Student: The target is the flagellar protein FlhE from Pseudomonadaceae: MPGRERASVPLQPPDLARERRLAEVRWRFSLAPSAQVRAWLCHPQRCIELPHNWGRSDALTGLDAGQPLWFRFRLAPRAEPQPVGAIELIVEYR

The starting nanobody, numbered sequentially, is: QVQLQESGGGLVQPGGSLRLSCAASGRTFSIDAASWFRQAPGKEREFVAVAIFSSGSTFYADSVQGRFTVSRDDAKNTVYLQMNSLKPEDTAVYYCAIYVDLNEIPGDWYWGQGTQVTVSA

The predicted pose of the binder on its target:
Amino acid sequence: MPGRERASVPLQPPDLARERRLAEVRWRFSLAPSAQVRAWLCHPQRCIELPHNWGRSDALTGLDAGQPLWFRFRLAPRAEPQPVGAIELIVEYR
Amino acid sequence: QVQLQESGGGLVQPGGSLRLSCAASGRTFSIDAASWFRQAPGKEREFVAVAIFSSGSTFYADSVQGRFTVSRDDAKNTVYLQMNSLKPEDTAVYYCAIYVDLNEIPGDWYWGQGTQVTVSA
């Protein structure tokens, strides 16, 4: 299934994130109305599946915030290629 | 089931080099990302490096930037950590983790059991 998955460019953590831990993350991305795409938000030791094109989760809480985060997208079987746009991530630290 | 085997650790003098290997076996798959972590006695596990092969991006901990390099050999399902200019502070058990996409199952992170690296005069 090569070519049916994409990763976003890793989001470089800001200097403020050093020695901090992740708390809640909030995400948003745009899909075409008929899109059949699964999405994940990944950290170097854990990925979480994102059930909607926007939302929030505390499932990464406690992980090192100084490490990069990135999105991973996968087309459903038989789905047409779909663009993913307007990717936004808001990270809370603790 | 995906099984990982680290190798290439050992005893080396300061300034030396080692290349760690992380060979994946089991089902046919592609490696989408690989991470290396290390743990010295009495310390918490520390991030070393991550390569995200699908985007071509790499990220290294400050303590190893410019000395360590992550790579892979797709034909061998193997990920490498090239470690140059080794210091006593690099002494630790090194763990690899790989993110593997199993066509019929959502991808997941798989972890090795570790290989010891000792840098001592």
């Amino acid at each position: 299934m090569p070519g049916r998955e994409r990763a976003s460019v890793p989001l470089q953590p800001p200097d403020l994130a050093r020695e901090r831990r992740l708390a809640e993350v909030r995400w948003r991305f745009s899909l075409a109305p008929s899109a059949q795409v699964r999405a994940w938000l990944c950290h170097p030791q854990r990925c979480i599946e994102l059930p909607h094109n926007w939302g929030r989760s505390d499932a990464l809480t406690g992980l090192d915030a100084g490490q990069p985060l990135w999105f991973r997208f996968r087309l459903a079987p038989r789905a047409e290629p779909q663009p993913v746009g307007a990717i936004e991530l808001i990270v809370e630290y603790r | 089931q995906v099984q990982l085997q680290e190798s290439g650790g050992g005893l080396v003098q300061p300034g030396g080099s080692l290349r760690l290997s992380c060979a994946a076996s089991g089902r046919t798959f592609s490696i989408d990302a690989a991470s290396w972590f290390r743990q010295a006695p009495g310390k918490e596990r520390e991030f070393v490096a991550v390569a995200i092969f699908s985007s071509g991006s790499t990220f290294y901990a400050d303590s190893v930037q410019g000395r360590f390099t992550v790579s892979r050999d797709d034909a061998k399902n193997t990920v490498y950590l090239q470690m140059n200019s080794l210091k006593p502070e690099d002494t630790a058990v090194y763990y690899c983790a790989i993110y593997v996409d199993l066509n019929e199952i959502p991808g997941d992170w798989y972890w090795g059991q570790g290989t010891q690296v000792t840098v001592s005069a």

Tutor: All structures and outcomes here are computed predictions, not measurements of affinity.

Student: The first trial is I52L+V100D. Binder I52, in CDR2, rests against target P10 and W70, while V100 in CDR3 has no stable contact. Is the variant predicted to bind more strongly or more weakly?

Tutor: More weakly, with no reliable placement on the target. Leucine's different branching may fit poorly, or the new charge may disturb CDR3. The starting design remains the current lead.

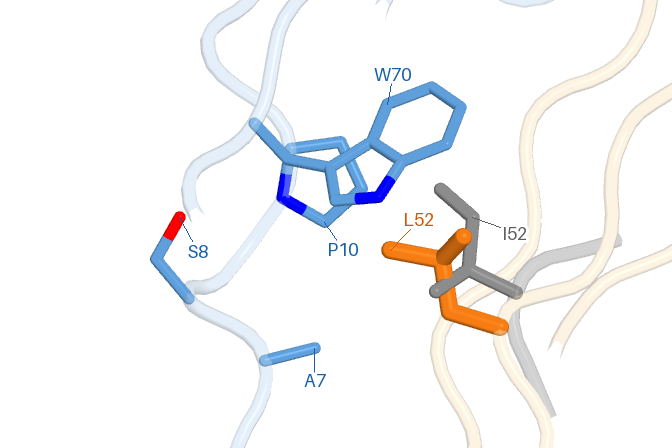
I52L near target P10 and W70, with the old side chain gray, the new one orange and target residues blue. Throughout, dashed lines are the polar contacts of just the one model drawn; the text counts only contacts that most of the models share.

Student: Next is I52V+P106W, where CDR3's P106 grazes target R38. Would the modelled grip loosen?

Tutor: No, it stays about the same, so the lead is unchanged. Valine, branched like isoleucine, still meets target P10 and W70, and the tryptophan finds no lasting partner.

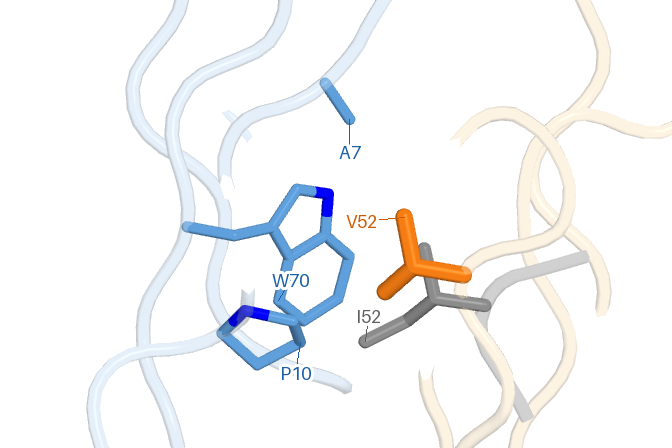
I52V beside target P10 and W70.

Student: In S35R+Y99H, CDR1's S35 hydrogen-bonds to the target's P44 backbone, and CDR3's Y99 contacts target C47 and hydrogen-bonds to R72. Would predictions prefer this variant?

Tutor: No, the lead is predicted to bind far better. The variant has no dependable pose, though arginine plausibly crowds the space that serine fits.

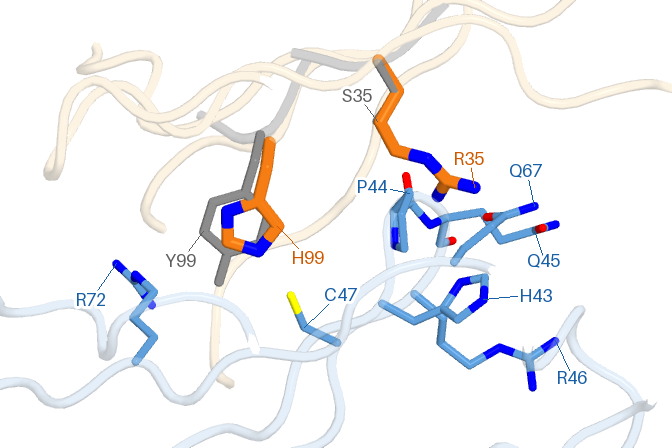
S35R+Y99H laid onto the earlier pose, near target P44, C47 and R72.

Student: Take S55D+D101A. CDR2's S55 skims target A7, S8 and P10, while CDR3's D101 forms salt bridges with target R72 and R74, close to E5. Before I order it, is it expected to hurt binding?

Tutor: Yes, badly. No convincing complex emerges. Alanine cannot form those salt bridges, which may matter, but S55D could contribute too.

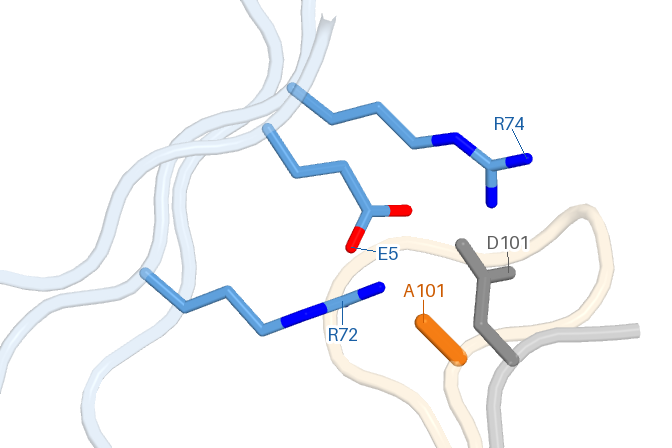
D101A laid onto the earlier pose, near target E5, R72 and R74.

Student: What about S54F+F59Y in CDR2? S54 brushes target A7, and F59 lies against target Q12, P13 and P68. Stronger or weaker in the model?

Tutor: Much weaker, with an uncertain pose. Either the bulky ring at 54 or the added hydroxyl at 59 might be hard to accommodate.

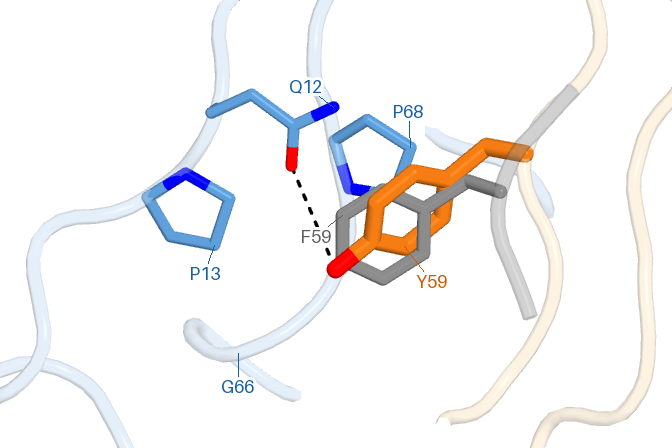
F59Y beside target Q12, P13 and P68.

Student: D32N+D101W changes CDR1's D32 along with D101. Both pair with target R72 and sit near the like-charged E5. Is a looser grip predicted?

Tutor: Yes, far looser, and the binder has no trustworthy placement. Any relief from repulsion with target E5 seems outweighed by lost salt bridges or tryptophan's bulk.

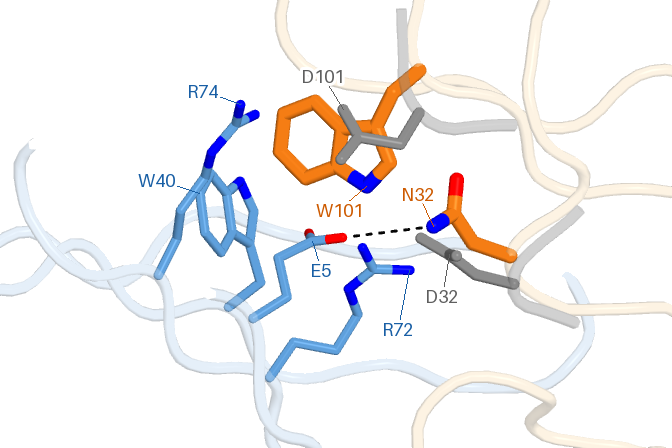
D32N+D101W near target E5, R72 and R74.

Student: Now A33D+Y99R. CDR1's A33 only just reaches target W70, and Y99 contacts target C47 and R72. Would this be preferred?

Tutor: Yes, it is predicted to bind better and becomes the current lead. D33 lies against target W70, hydrogen-bonds to it and forms a salt bridge with R72, which binder D101 releases. R99 pairs with target E5, though it also sits near the positive R72. Complementary charges probably help, but neither change is tested alone.

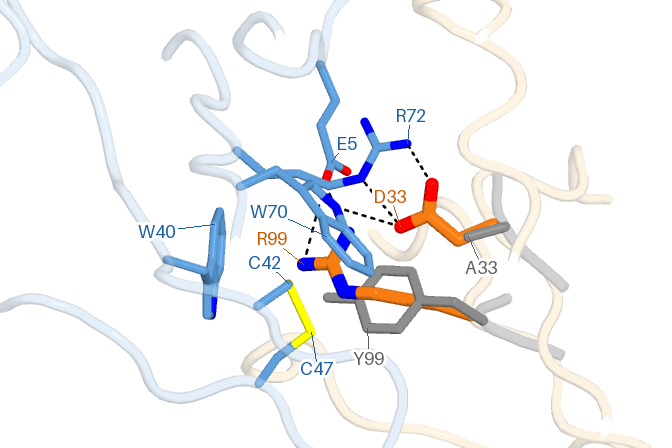
A33D+Y99R among target E5, C47, W70 and R72.

Student: In this lead, S54 hydrogen-bonds to target R72, and D101 still pairs with target R74. Is S54E+D101I expected to hurt?

Tutor: Yes, predicted binding suffers. E54 gains a salt bridge with target R72, contact with R6 and a hydrogen bond to the A7 backbone, while I101 merely leans on target E5. Losing the R74 pairing may cost more than those gains.

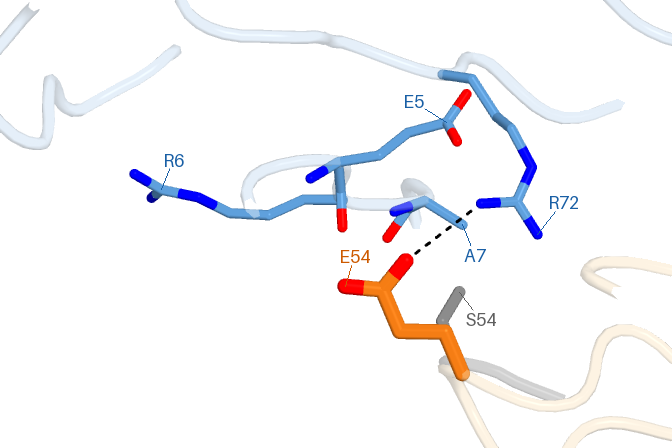
S54E near target R6, A7 and R72.

Student: D32W+D33Y replaces D32, which touches target R72, and D33, which engages both R72 and W70. Stronger or weaker, by prediction?

Tutor: Far weaker, without a credible pose. Large neutral rings probably suit this spot poorly, since they remove negative charge beside a target arginine and need more room.

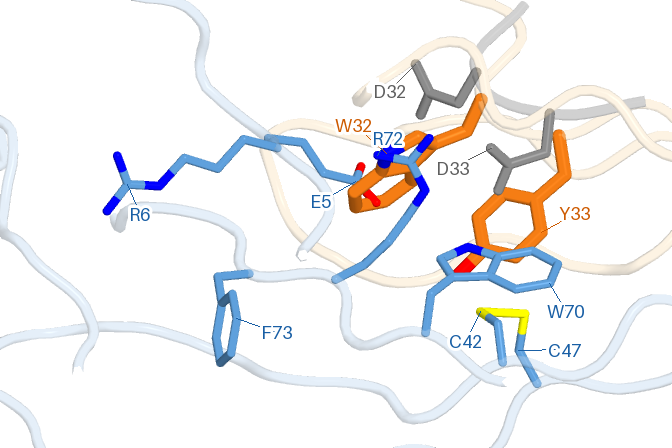
D32W+D33Y laid onto the earlier pose, near target E5, W70 and R72.

Student: Consider I52F+W109N. I52 meets target P10 and W70. CDR3's W109 covers target P44, Q45, R46 and W70 and hydrogen-bonds to the H43 backbone. Would the computed grip loosen?

Tutor: Yes, greatly. F52 keeps the same partners, but N109 offers only a hydrogen bond to the target's P44 backbone, and binder S35 and V50 lose hold of P44. The larger ring at 52, the smaller residue at 109, or both may unsettle this patch.

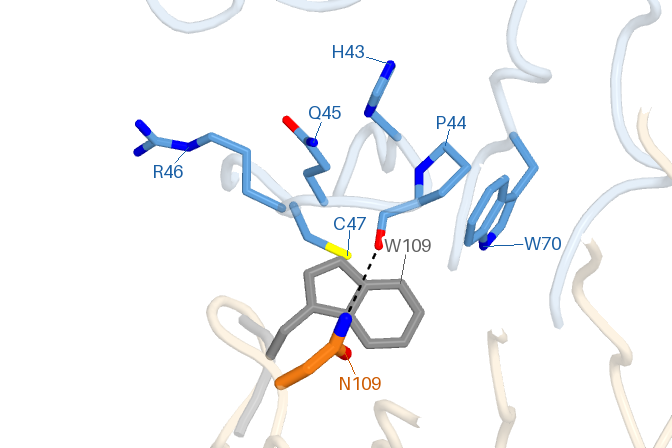
W109N beside target H43, P44, Q45 and R46.

Student: In F59P+D108Y, F59 now touches target P10, Q12 and P68, and CDR3's D108 has no regular partner. Does the model prefer the variant?

Tutor: No, it favors the lead. P59 loses target Q12, Y108 finds nothing to hold, and W109 drops its hydrogen bond to target H43. Proline may cover this surface less well than phenylalanine.

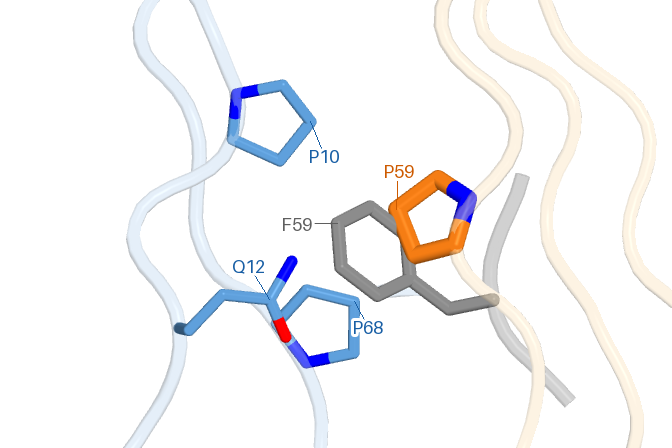
F59P near target P10, Q12 and P68.

Student: S54G+R99Y alters S54, bonded to target R72, and R99, paired with target E5. Should I expect it to hurt binding?

Tutor: Yes, the prediction is worse. The restored tyrosine contacts target C47 and R72 but has no salt bridge to E5, and glycine makes no consistent contact. Either lost polar link could be responsible.

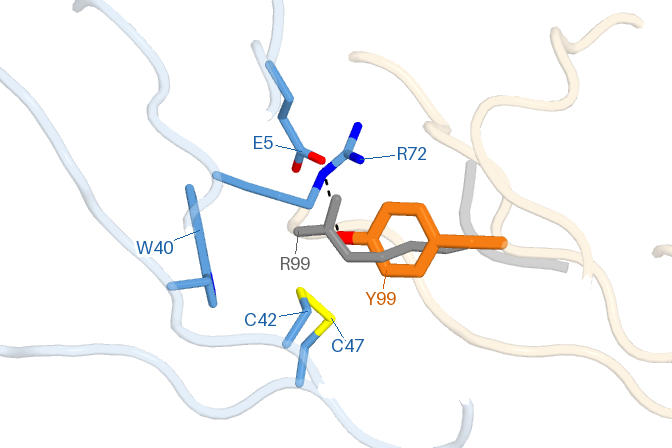
R99Y among target E5, C47 and R72.

Student: And S35K+G107D? S35 bonds to the target's P44 backbone, and CDR3's G107 lightly touches target W40 and C47. Is it modelled as stronger or weaker?

Tutor: Weaker. K35 keeps the backbone bond, and D107 meets target R46 and hydrogen-bonds to the C47 backbone. However, binder D32, D33 and F37 lose packing against target R72, W70 and P44, respectively. The larger side chains may push neighbors out of place.

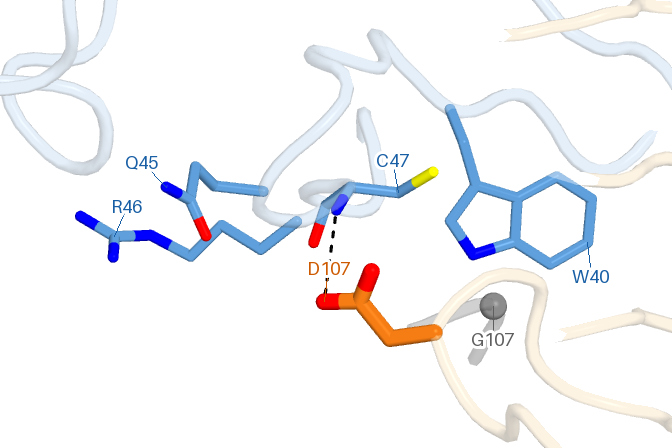
G107D near target W40, R46 and C47.

Student: In P106L+D108R, P106 now rests on target W40, while D108 has no stable contact. Is the grip expected to loosen?

Tutor: Yes, sharply. L106 keeps target W40 and adds R74, R108 has no partner, and W109 loses its bond to target H43. These contacts don't explain so large a drop. A freer loop or positive charge near the target's arginines might.

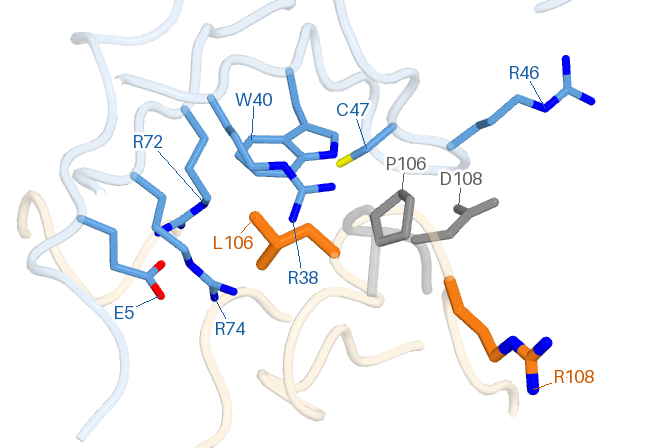
P106L+D108R near target W40, R46 and R74.

Student: Next comes G107S+W109P. G107 grazes target W40 and C47, and W109 spans target H43 through R46, plus W70. Would predictions prefer it?

Tutor: Yes, it is predicted to bind better and becomes the current lead. P109 touches only target Q45, and S107 has no firm contact. The binder shifts, bringing its framework F37 and F47 against target Q67 and P68, while D33 loses its salt bridge to target R72. The contacts don't readily explain the gain, though a reshaped CDR3 may allow better seating.

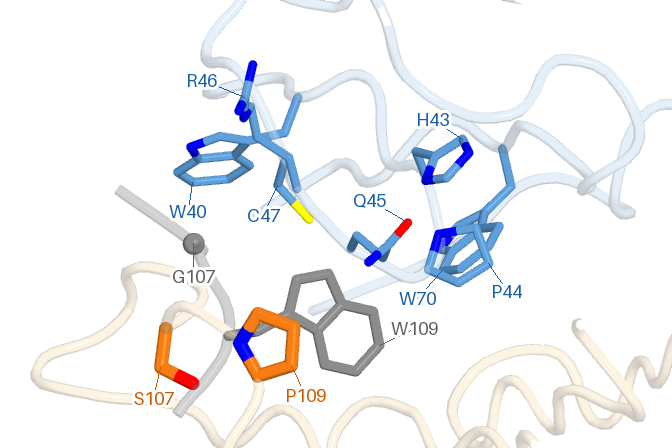
G107S+W109P beside target P44, Q45, R46 and C47.

Student: Here S55 touches target A7, and F59 spans target P10, Q12, P13 and P68. Before ordering S55L+F59L, should I expect harm?

Tutor: Yes, predicted binding declines. L55 reaches along target A7 to P10, but L59 loses P13, and binder E104 loses its backbone bond to target R74. Phenylalanine's broad face may suit these prolines better, although L55 could also be responsible.

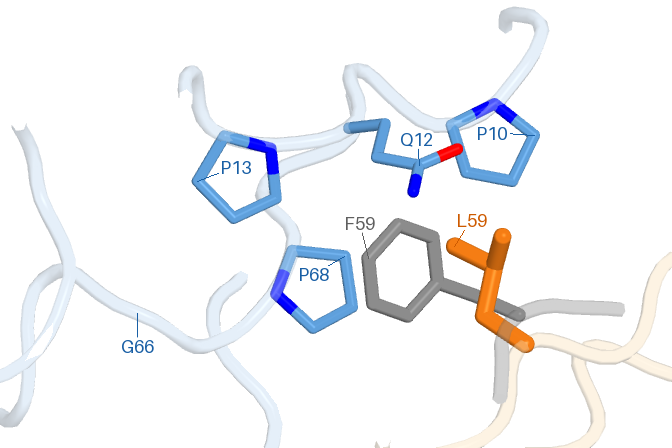
F59L near target P10, Q12, P13 and P68.

Student: In S57G+P109N, CDR2's S57 contacts target P10, and P109 contacts target Q45. Stronger or weaker in the prediction?

Tutor: Neither; it is about equivalent, so the lead stays. G57 only brushes target P10, and N109 hydrogen-bonds to the target's P44 backbone. Asparagine is tolerated here, suggesting that the large drop with I52F+W109N owed something to F52 or to the earlier pose.

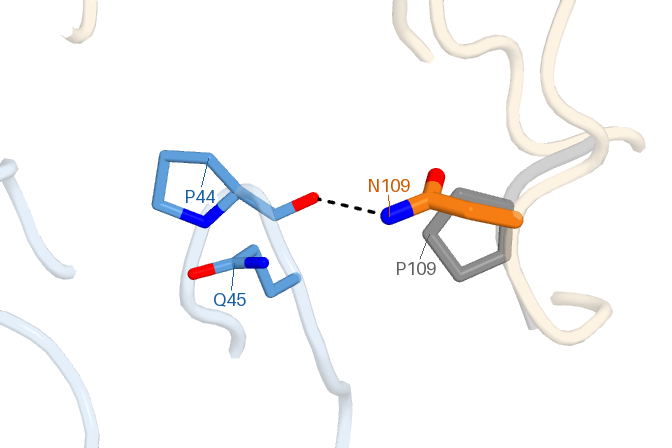
P109N beside target P44 and Q45.

Student: Then R99F+I105S. R99 now contacts target C47 and hydrogen-bonds to the H43 and P44 backbones, while CDR3's I105 skims target R38. Would the modelled grip loosen?

Tutor: No, it tightens, making this the current lead. F99 lies across target P44 to C47, and S105 touches target E49 and hydrogen-bonds to its backbone. Binder D33 regains its salt bridge with target R72, and L102's backbone bonds to target W40, while D101 releases target R74. The ring may fill space vacated by W109, but the two changes share the credit.

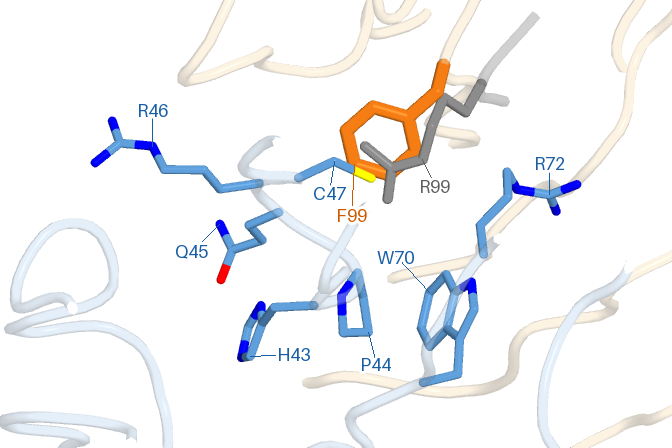
R99F against target P44, Q45, R46 and C47.

Student: Which design is best overall, and what does this target want?

Tutor: This last lead, which carries A33D+Y99F+I105S+G107S+W109P. It is predicted to bind far better than the start, with a confidently modelled interface.

Its sequence is: QVQLQESGGGLVQPGGSLRLSCAASGRTFSIDDASWFRQAPGKEREFVAVAIFSSGSTFYADSVQGRFTVSRDDAKNTVYLQMNSLKPEDTAVYYCAIFVDLNESPSDPYWGQGTQVTVSA

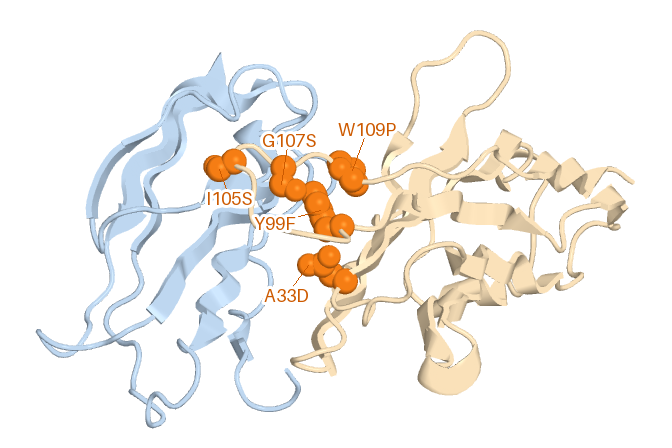
The whole final complex, with the target pale blue, the binder pale orange and side chains that differ from the start as orange spheres.

Tutor: The predictions favor hydrophobic cover for the target's prolines and W70. Binder F37 and F47 meet target P44 and Q67, F59 spans target P10, P13 and P68, and V50 and I52 meet target W70. At 52, isoleucine or valine looks suitable.

They also favor acids facing the target's arginines: binder D33 with R72, D62 with R18 and D108 with R46. In the final pose, CDR3 suits phenylalanine at 99 against target P44 to C47, serines at 105 and 107 bonding to the target's E49 and C47 backbones, and proline at 109 beside target Q45.

Variants fare worse in the predictions when they put long basic residues at 35, large rings at 32, 33, 52 or 54, or replace F59 or D101, although D101's salt bridges are absent from the final pose. Every trial pairs two changes, so these preferences remain inferences, and some may depend on how the binder sits.